# Substitutions in a nanobody designed against ribosomal protein bS6

The target is small ribosomal subunit protein bS6 from Alphaproteobacteria.

Target sequence: MSNYEHVIISRPDISSTQVEEMVKHLGEKLKPLGGKVVGTEYWGLKNLAYRIKKNRKAHYSMLQIEAPAAAIHEIERQHRINEDILRYMSIRVEEFPEGPSPIMAKREERRRRDESDRR

Starting nanobody, numbered sequentially rather than by an antibody scheme: QVQLVESGGALVQPGGSLRLSCAASGFTPRVYYYRWYRQAPGKEREWVAGILSINDKTSYEDSVEGRFTISRDDARNTVYLQMNSLKPEDTAVYYCTKTDYDFALSRQYIYWGQGTQVTVSS

Modelled complex:
């Protein structure tokens, strides 16, 4: 059982209400897989830095998920065939902020190792 | 590679004000999250404030809300922490962090500065 930050970039031509329902539905899909959504943030319909599948804008959503890794892999598999989802990413974190993002601890360890290996 | 350089830490009297800066060098994606953390001697590091680039949403730890303001300047690739009504309990090393979201590569990168000392005493 681990904590994940999961970011979804959704097709711009669906409404923010449809995005909200998609996020809610994802929470329902996680329950039988042993997971739960512990928080969500809608980041808005925003311009992309680069086109993704011919889109210049997208809805950004972030979910904080407690789940076994297998559950994350399953929802990612479902995302790959969902035409409304342009991009997603998951990263394992130690704890969810209010405060510090646990992503920071994991990436800080990689950054330190990478720096020492650059010789 | 991104490097973060904090500055602005100083000794200040209670009730005073201070502005911390964190300048980032290197490539910056459209979506990133700046955060400030602090660590007082003998205590665990704690989150202080955050700002999300894409919508400028800010958030604050309860004890600093109303006194501290986080902001960013894209032109200078810099985040700031304006600290007002400083108290002795705000004494700490302050760290800037940046989480970069690279959606083209489906990766996240987290960078830390080295910290800047803030001391609030009579």
């Amino acid at each position: 059982m681990s904590n994940y930050e999961h970011v979804i970039i959704s097709r711009p031509d669906i409404s923010s209400t449809q995005v909200e329902e998609m996020v809610k539905h994802l929470g329902e899909k996680l329950k039988p897989l042993g997971g739960k959504v512990v928080g969500t943030e809608y980041w808005g319909l925003k311009n992309l830095a680069y086109r993704i599948k011919k889109n210049r804008k997208a809805h950004y959503s972030m979910l904080q998920i407690e789940a076994p890794a297998a559950a994350i892999h399953e929802i990612e598999r479902q995302h790959r065939i969902n035409e409304d989802i342009l991009r997603y990413m998951s990263i394992r974190v130690e704890e969810f902020p209010e405060g510090p993002s646990p992503i920071m601890a994991k990436r800080e360890e990689r950054r330190r190792r990478d720096e020492s290996d650059r010789r | 590679q991104v490097q973060l350089v904090e500055s602005g830490g100083a000794l200040v009297q209670p009730g005073g004000s201070l502005r911390l800066s964190c300048a980032a060098s290197g490539f910056t994606p459209r979506v990133y999250y700046y955060r400030w953390y602090r660590q007082a001697p003998g205590k665990e590091r704690e989150w202080v404030a955050g700002i999300l680039s894409i919508n400028d949403k800010t958030s604050y730890e309860d004890s600093v809300e109303g006194r501290f303001t986080i902001s960013r300047d894209d032109a200078r690739n810099t985040v700031y922490l304006q600290m007002n009504s400083l108290k002795p309990e705000d004494t700490a090393v302050y760290y800037c962090t940046k989480t970069d979201y690279d959606f083209a590569l489906s990766r996240q990168y987290i960078y830390w500065g080295q910290g800047t000392q803030v001391t609030v005493s009579s």

All structures and effects on binding are a prediction model's presumably reasonable guesses, and none has been measured.

1. The first mutant changes binder Tyr33 to Arg, Asn55 to Glu and Gln108 to Tyr. Tyr33 grazes target Glu41, Asn55 hydrogen-bonds to the backbone of target Trp43, and Gln108 rests on target Ile91. Predicted affinity rises, and this becomes the parent sequence. In a shifted pose, Arg33 and Glu55 form salt bridges with target Glu41 and Lys46, respectively, while Tyr108 and binder Tyr101 both contact Ile91. Charge pairing may explain the gain, though no substitution is isolated.

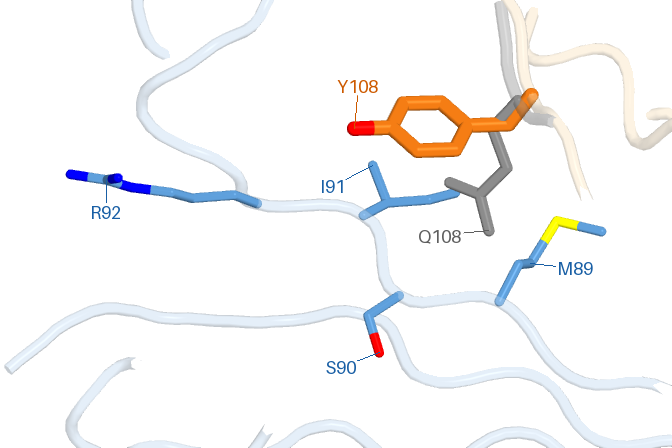
Gln108 to Tyr near target Met89, Ile91 and Arg92, with the old side chain in gray, the new in orange and target residues in blue. Dashes in these pictures mark polar contacts in a single prediction; the text follows the consensus of the predictions, so the two can differ.

2. In CDR3, Tyr101 changes to Asn, Asp102 to Phe and Arg107 to Val. Tyr101 hydrogen-bonds to target Glu5 and lies against target Val7, Trp43, Met89 and Ile91; the other two make only marginal contact. The mutant is predicted to bind far worse. It cannot be placed reliably, plausibly because Asn is too small and polar for this largely hydrophobic patch, although the other substitutions may contribute.

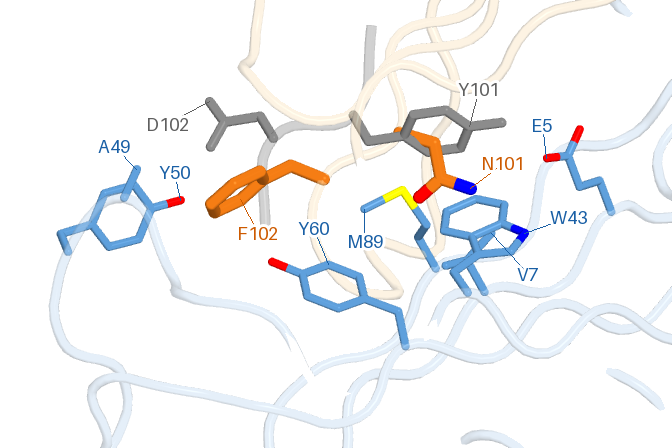
Tyr101 to Asn and Asp102 to Phe, overlaid on the parent pose near target Glu5, Trp43, Tyr50 and Met89.

3. Binder Ser106, which skims target Arg87, Tyr88 and Met89, changes to Phe, as does Tyr108, which lies on target Ile91. The pair is expected to hurt. The binder shifts, setting Phe106 against target Ile9 and Arg87 and Phe108 along target Met89, Ser90 and Ile91. These added contacts do not explain the decline.

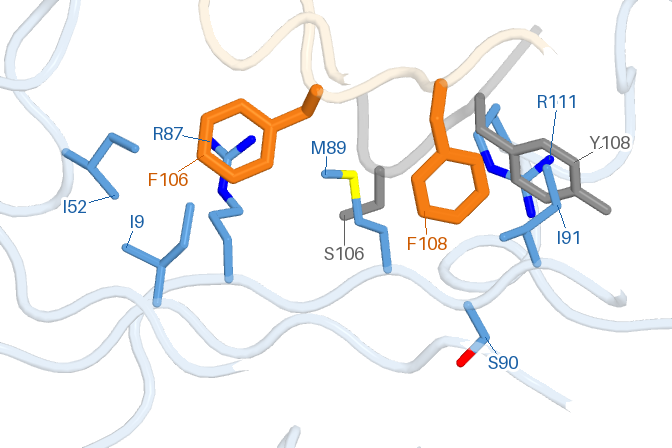
Ser106 to Phe and Tyr108 to Phe, with target Ile9, Arg87, Met89 and Ile91.

4. Arg30 to Met alters a CDR1 residue in faint contact with target Asn47 and Ala49. The substitution is predicted to be harmless, but brings no clear gain and is not kept. Met30 leans on target Asn47 and Tyr60, and binder Ser59 meets target Glu98. The charge at position 30 therefore seems dispensable.

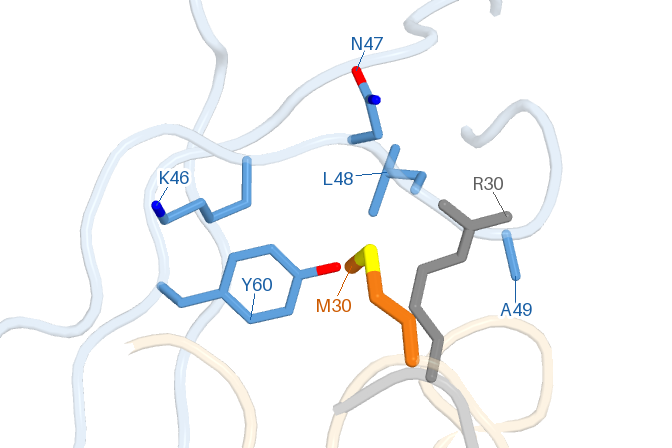
Arg30 to Met beside target Asn47, Ala49 and Tyr60.

5. In CDR2, Glu55 to Asn restores the starting residue and is paired with Thr58 to Gln. Glu55 forms a salt bridge with target Lys46, while Thr58 has no consistent target contact. The modelled interface improves, and both substitutions enter the parent sequence. The pose adjusts, with Asn55 lying against target Trp43 and hydrogen-bonding to its backbone. That bond may be worth more than an exposed salt bridge, though Gln58, which also lacks a steady partner, could act indirectly.

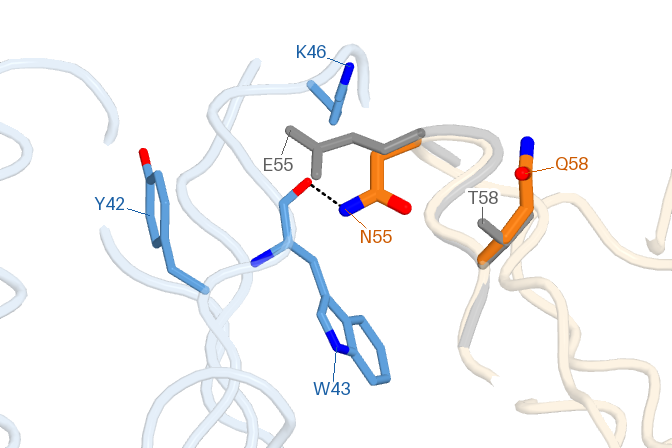
Glu55 to Asn and Thr58 to Gln, with target Tyr42, Trp43 and Lys46.

6. This mutant combines Arg35 to Phe, Leu52 to Ile and Arg107 to Lys. Arg35 pairs with target Glu5 and Glu98 and touches target Pro97, Leu52 sits on target Trp43, and Arg107 brushes target Met89. Predicted affinity falls. Ile52 and Lys107 keep similar contacts, but Phe35 meets target Pro102 instead. The shifted binder gains contacts elsewhere while losing the Arg33 salt bridge and the Asn55 hydrogen bond. Removing a positive charge between two glutamates is the likeliest cause.

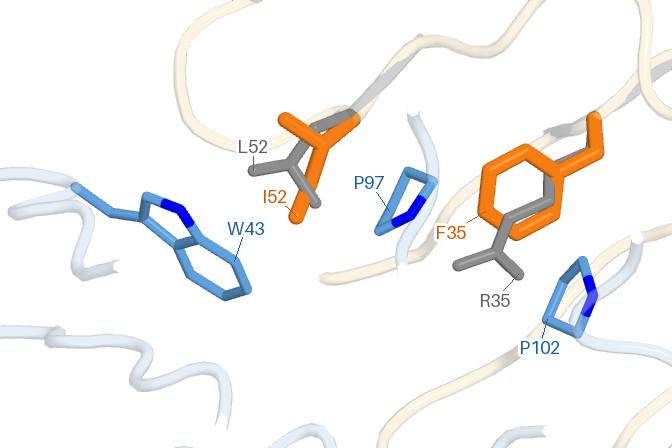
Arg35 to Phe and Leu52 to Ile, with target Trp43, Pro97 and Pro102.

7. Arg33 to Trp replaces the binder's salt-bridge partner for target Glu41, and Asp102 to Ile alters a residue that just reaches target Met89. The modelled interface deteriorates sharply. Trp33 settles on target Trp43 in an altered pose, and binder Tyr101 loses its own contact with Trp43. The lost charge pair and competition between the rings may both matter, although a role for Ile102 is not excluded.

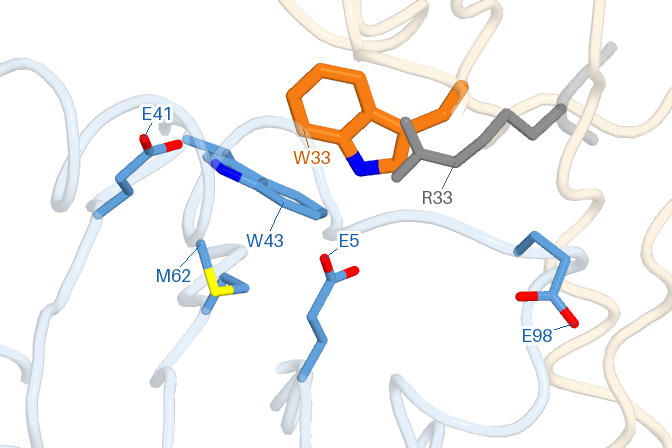
Arg33 to Trp among target Glu41, Trp43, Met62 and Glu98.

8. The substitutions are Tyr101 to Asp, Asp102 to Asn and Tyr108 to Arg. Tyr101 bonds to target Glu5 and covers target Trp43, Met89 and Ile91, while Asp102 grazes Met89. Tyr108 contacts Ile91 and hydrogen-bonds to the backbone of target Arg92. The combination is predicted to be very harmful. No dependable binding mode emerges. Asp101 would remove ring packing and bring negative charge near Glu5, but its share of the effect is unknown.

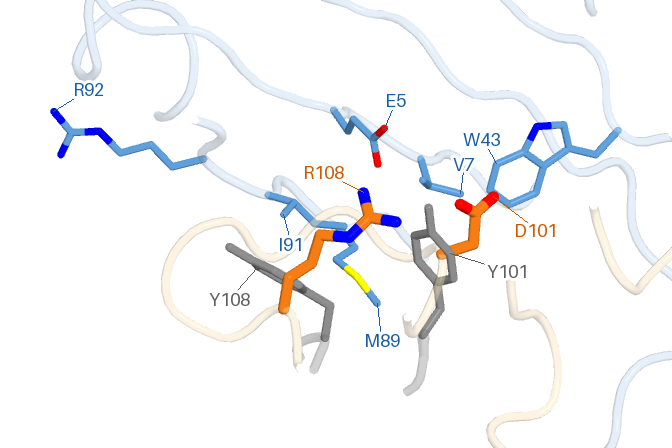
Tyr101 to Asp and Tyr108 to Arg, overlaid on the parent pose near target Glu5, Trp43, Ile91 and Arg92.

9. Tyr101 to His alone changes the binder ring that links target Glu5 with target Trp43, Met89 and Ile91. Predicted affinity falls steeply. His101 still touches Trp43 and Met89, but the Glu5 hydrogen bond and Ile91 contact disappear, and binder Trp47 leaves target Pro97 as the pose moves. A smaller, more polar ring apparently cannot span this site.

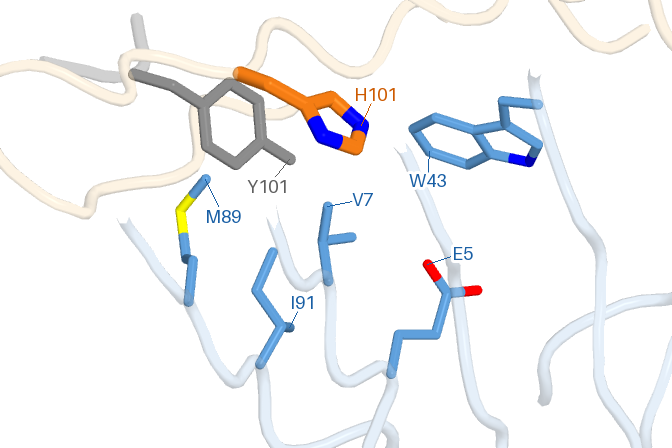
Tyr101 to His, with target Glu5, Trp43, Met89 and Ile91.

10. Arg33 to Gly is combined with Ser59 to Asn. Arg33 pairs with target Glu41, whereas Ser59 only brushes target Glu98. This mutant is predicted to bind much worse. Its position on the target is uncertain, so no new contacts can be assigned. As in mutant 7, loss of the Arg33 salt bridge is a plausible cause, though neither mutant isolates it.

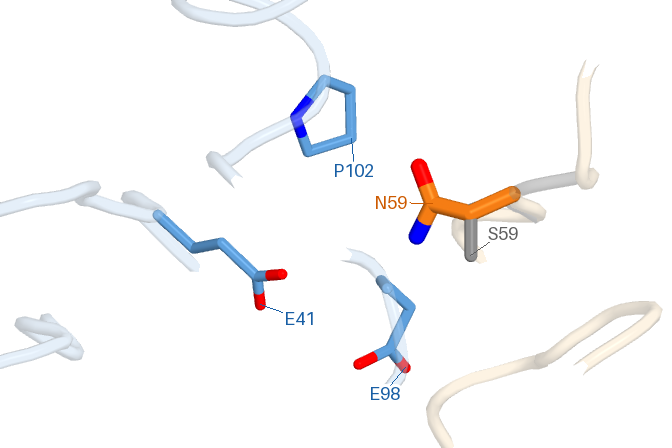
Ser59 to Asn, overlaid on the parent pose near target Glu41, Glu98 and Pro102.

11. Tyr108 to Trp enlarges the CDR3 residue that rests on target Ile91 and bonds to the backbone of target Arg92. The substitution is expected to hurt. Trp108 contacts target Met89 and Ile91, but the hydrogen bond is gone and the binder moves. The larger ring may be hard to accommodate against this strand.

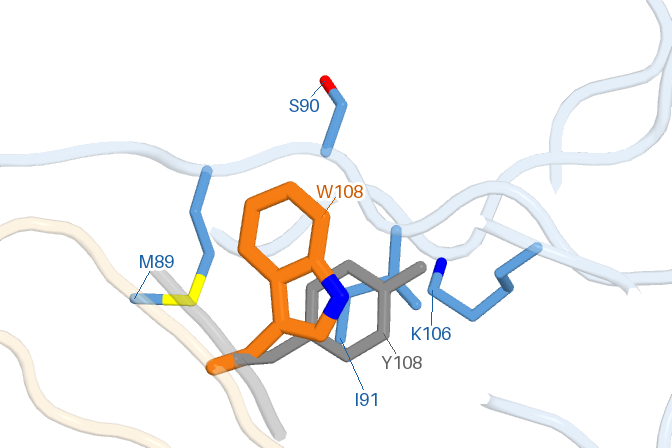
Tyr108 to Trp beside target Met89, Ser90 and Ile91.

12. In CDR1, Val31 to Tyr replaces a small hydrophobic side chain lying against target Trp43. The modelled interface deteriorates. Tyr31 instead hydrogen-bonds to the backbone of target Asn47, and the pose changes. The new bond probably does not make up for the close fit of valine against the indole ring.

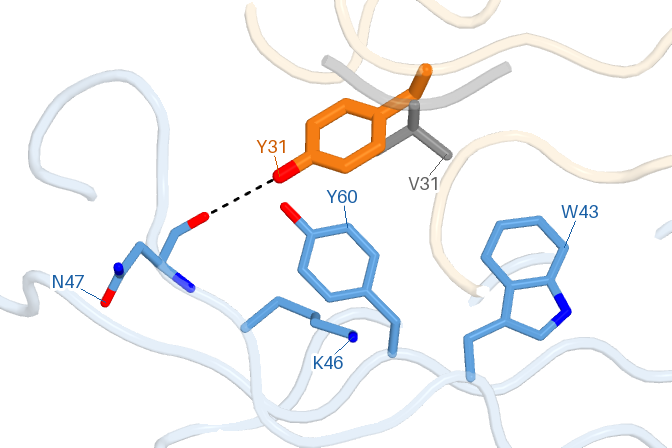
Val31 to Tyr, with target Trp43, Lys46, Asn47 and Tyr60.

13. Ser106 to Phe is now made alone, at a binder position lightly touching target Tyr88 and Met89. Predicted affinity is essentially unchanged, and the parent sequence keeps Ser. Phe106 lies against target Arg87 while binder Tyr101 loses contact with Met89, so gain and loss may cancel. This points to Phe108 as the liability in mutant 3, although the parent sequence differs there.

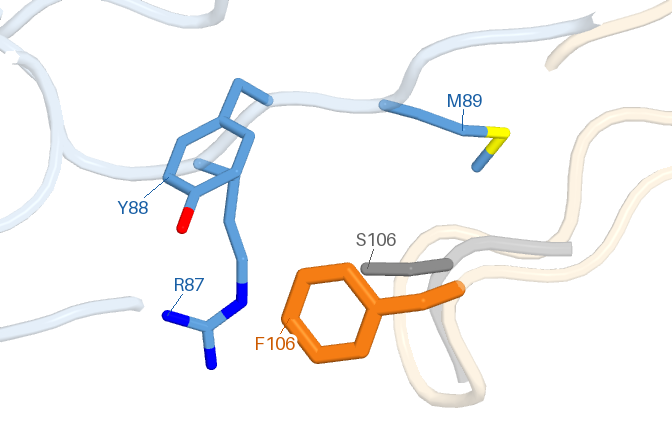
Ser106 to Phe beside target Arg87, Tyr88 and Met89.

14. Two CDR1 residues change, Arg30 to Asn and Arg35 to Asn. Arg30 skims target Asn47 and Ala49; Arg35 bridges target Glu5 and Glu98 and touches target Pro97. The mutant is predicted to bind worse. Asn30 bonds to the Asn47 backbone and contacts Ala49, but Asn35 finds no stable partner. In the shifted pose, binder Val31 and Trp47 lose target Trp43 and Pro97, respectively. Since position 30 tolerates Met, the missing Arg35 salt bridges are the likelier cause.

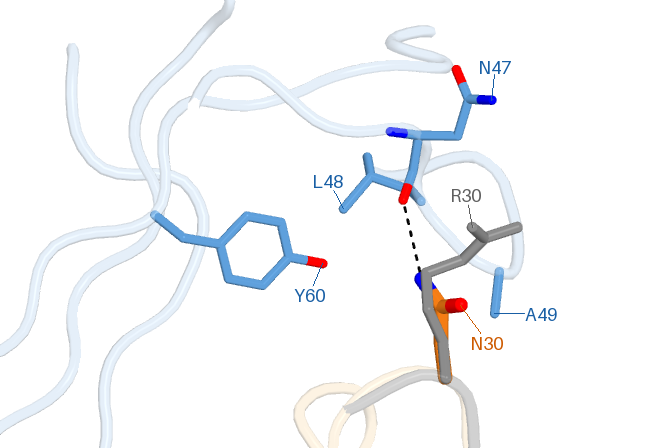
Arg30 to Asn near target Asn47, Leu48, Ala49 and Tyr60.

15. Arg33 to Lys, Ser59 to Asn and Tyr101 to Asn are made together. Arg33 pairs with target Glu41, Ser59 grazes target Glu98, and Tyr101 engages target Glu5, Trp43, Met89 and Ile91. The set is expected to hurt severely. The model finds no convincing placement. Lys preserves the positive charge, so suspicion falls mainly on Asn101, which is shared with mutant 2.

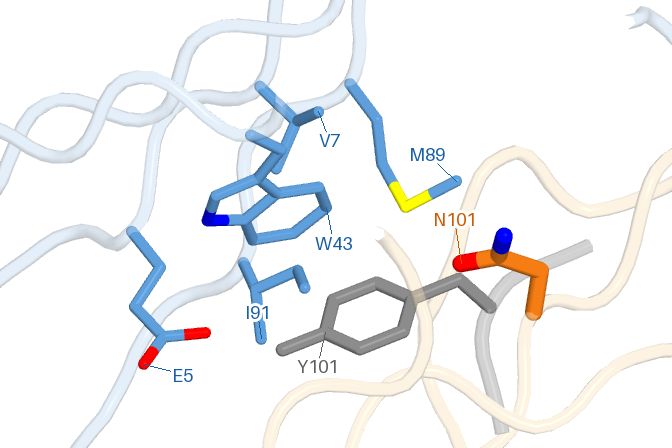
Tyr101 to Asn, overlaid on the parent pose near target Glu5, Trp43, Met89 and Ile91.

16. Binder Tyr101, with its hydrogen bond to target Glu5 and its ring on target Trp43, Met89 and Ile91, changes to Glu. This single substitution is predicted to be highly harmful. No well-defined complex results. A carboxylate would probably repel Glu5 and be costly to bury among hydrophobic side chains.

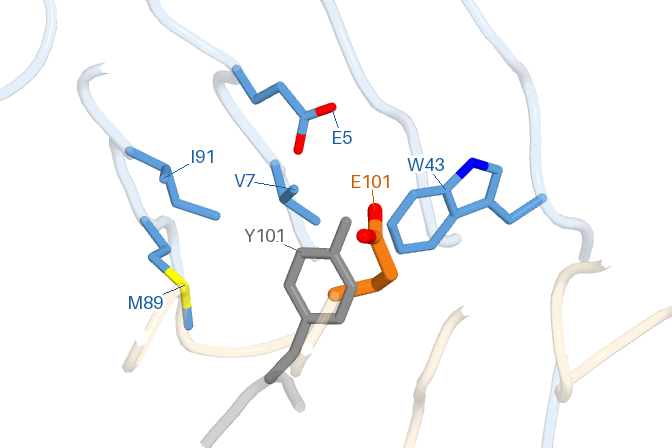
Tyr101 to Glu, overlaid on the parent pose near target Glu5, Val7, Trp43 and Met89.

17. Tyr108 to Gly removes the binder side chain that contacts target Ile91 and the backbone of target Arg92. Predicted affinity rises greatly, and the mutant becomes the parent sequence. Gly108 only grazes target Met89 and Ile91, but binder Ile110 now rests on Ile91 and binder Arg33 lies against target Glu98. Less bulk, or greater backbone freedom, may let the neighboring residues seat more closely. This fits the Phe and Trp results and suggests that Tyr108 may not be the source of the gain in mutant 1.

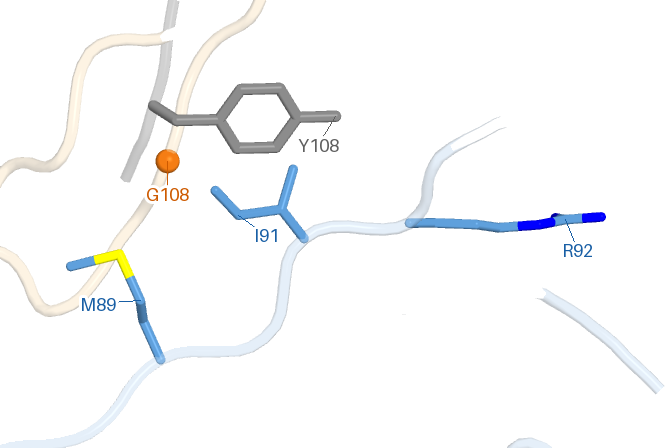
Tyr108 to Gly beside target Met89, Ile91 and Arg92.

18. This mutant changes Arg33 to Asp, Ile54 to Leu and Tyr101 to Gly. Arg33 pairs with target Glu41 and Glu98, Ile54 fits against target Trp43, Lys46 and Tyr60, and Tyr101 spans target Glu5, Val7, Trp43, Met89 and Ile91. The mutant is predicted to bind far worse and is not kept. No reliable pose is found. Asp33 would face two like charges and Gly101 would leave the hydrophobic patch uncovered; the effect of Leu54 cannot be separated from these.

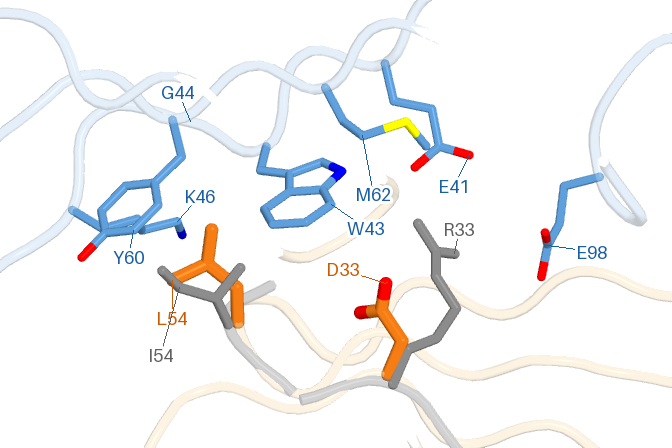
Ile54 to Leu and Arg33 to Asp, overlaid on the parent pose near target Glu41, Trp43, Tyr60 and Glu98.

The best design overall is mutant 17, which has a confidently modelled interface and is predicted to bind far better than the starting nanobody. It carries Tyr33 to Arg, Thr58 to Gln and Gln108 to Gly.

Final sequence: QVQLVESGGALVQPGGSLRLSCAASGFTPRVYRYRWYRQAPGKEREWVAGILSINDKQSYEDSVEGRFTISRDDARNTVYLQMNSLKPEDTAVYYCTKTDYDFALSRGYIYWGQGTQVTVSS

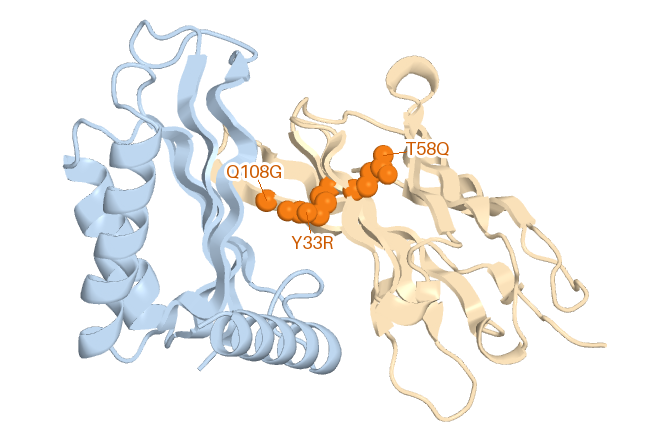
The final complex, with the target in pale blue, the binder in pale orange and side chains that differ from the start as orange spheres.

The predictions favor a binder that covers the hydrophobic face of the target's strands and meets the nearby glutamates with positive charge. The clearest preference is for Tyr at binder position 101, where the ring covers target Val7, Trp43, Met89 and Ile91 and the hydroxyl can reach target Glu5. Binder Phe103, which is never varied, and Ile110 extend this packing. Compact aliphatic residues at binder positions 31, 52 and 54 surround target Trp43, and Asn55 bonds to its backbone. Arg is favored at binder position 33, opposite target Glu41 and Glu98, and at position 35, opposite target Glu5 and Glu98, although the evidence for both comes from combined substitutions.

At binder position 108 the predictions favor Gly over aromatic residues, while positions 30 and 106 tolerate Met and Phe, respectively, without benefit. They argue against replacing Tyr101, even with His, against removing the positive charge at position 33 or 35, and against placing large rings at position 31 or 108, even where those rings make new contacts.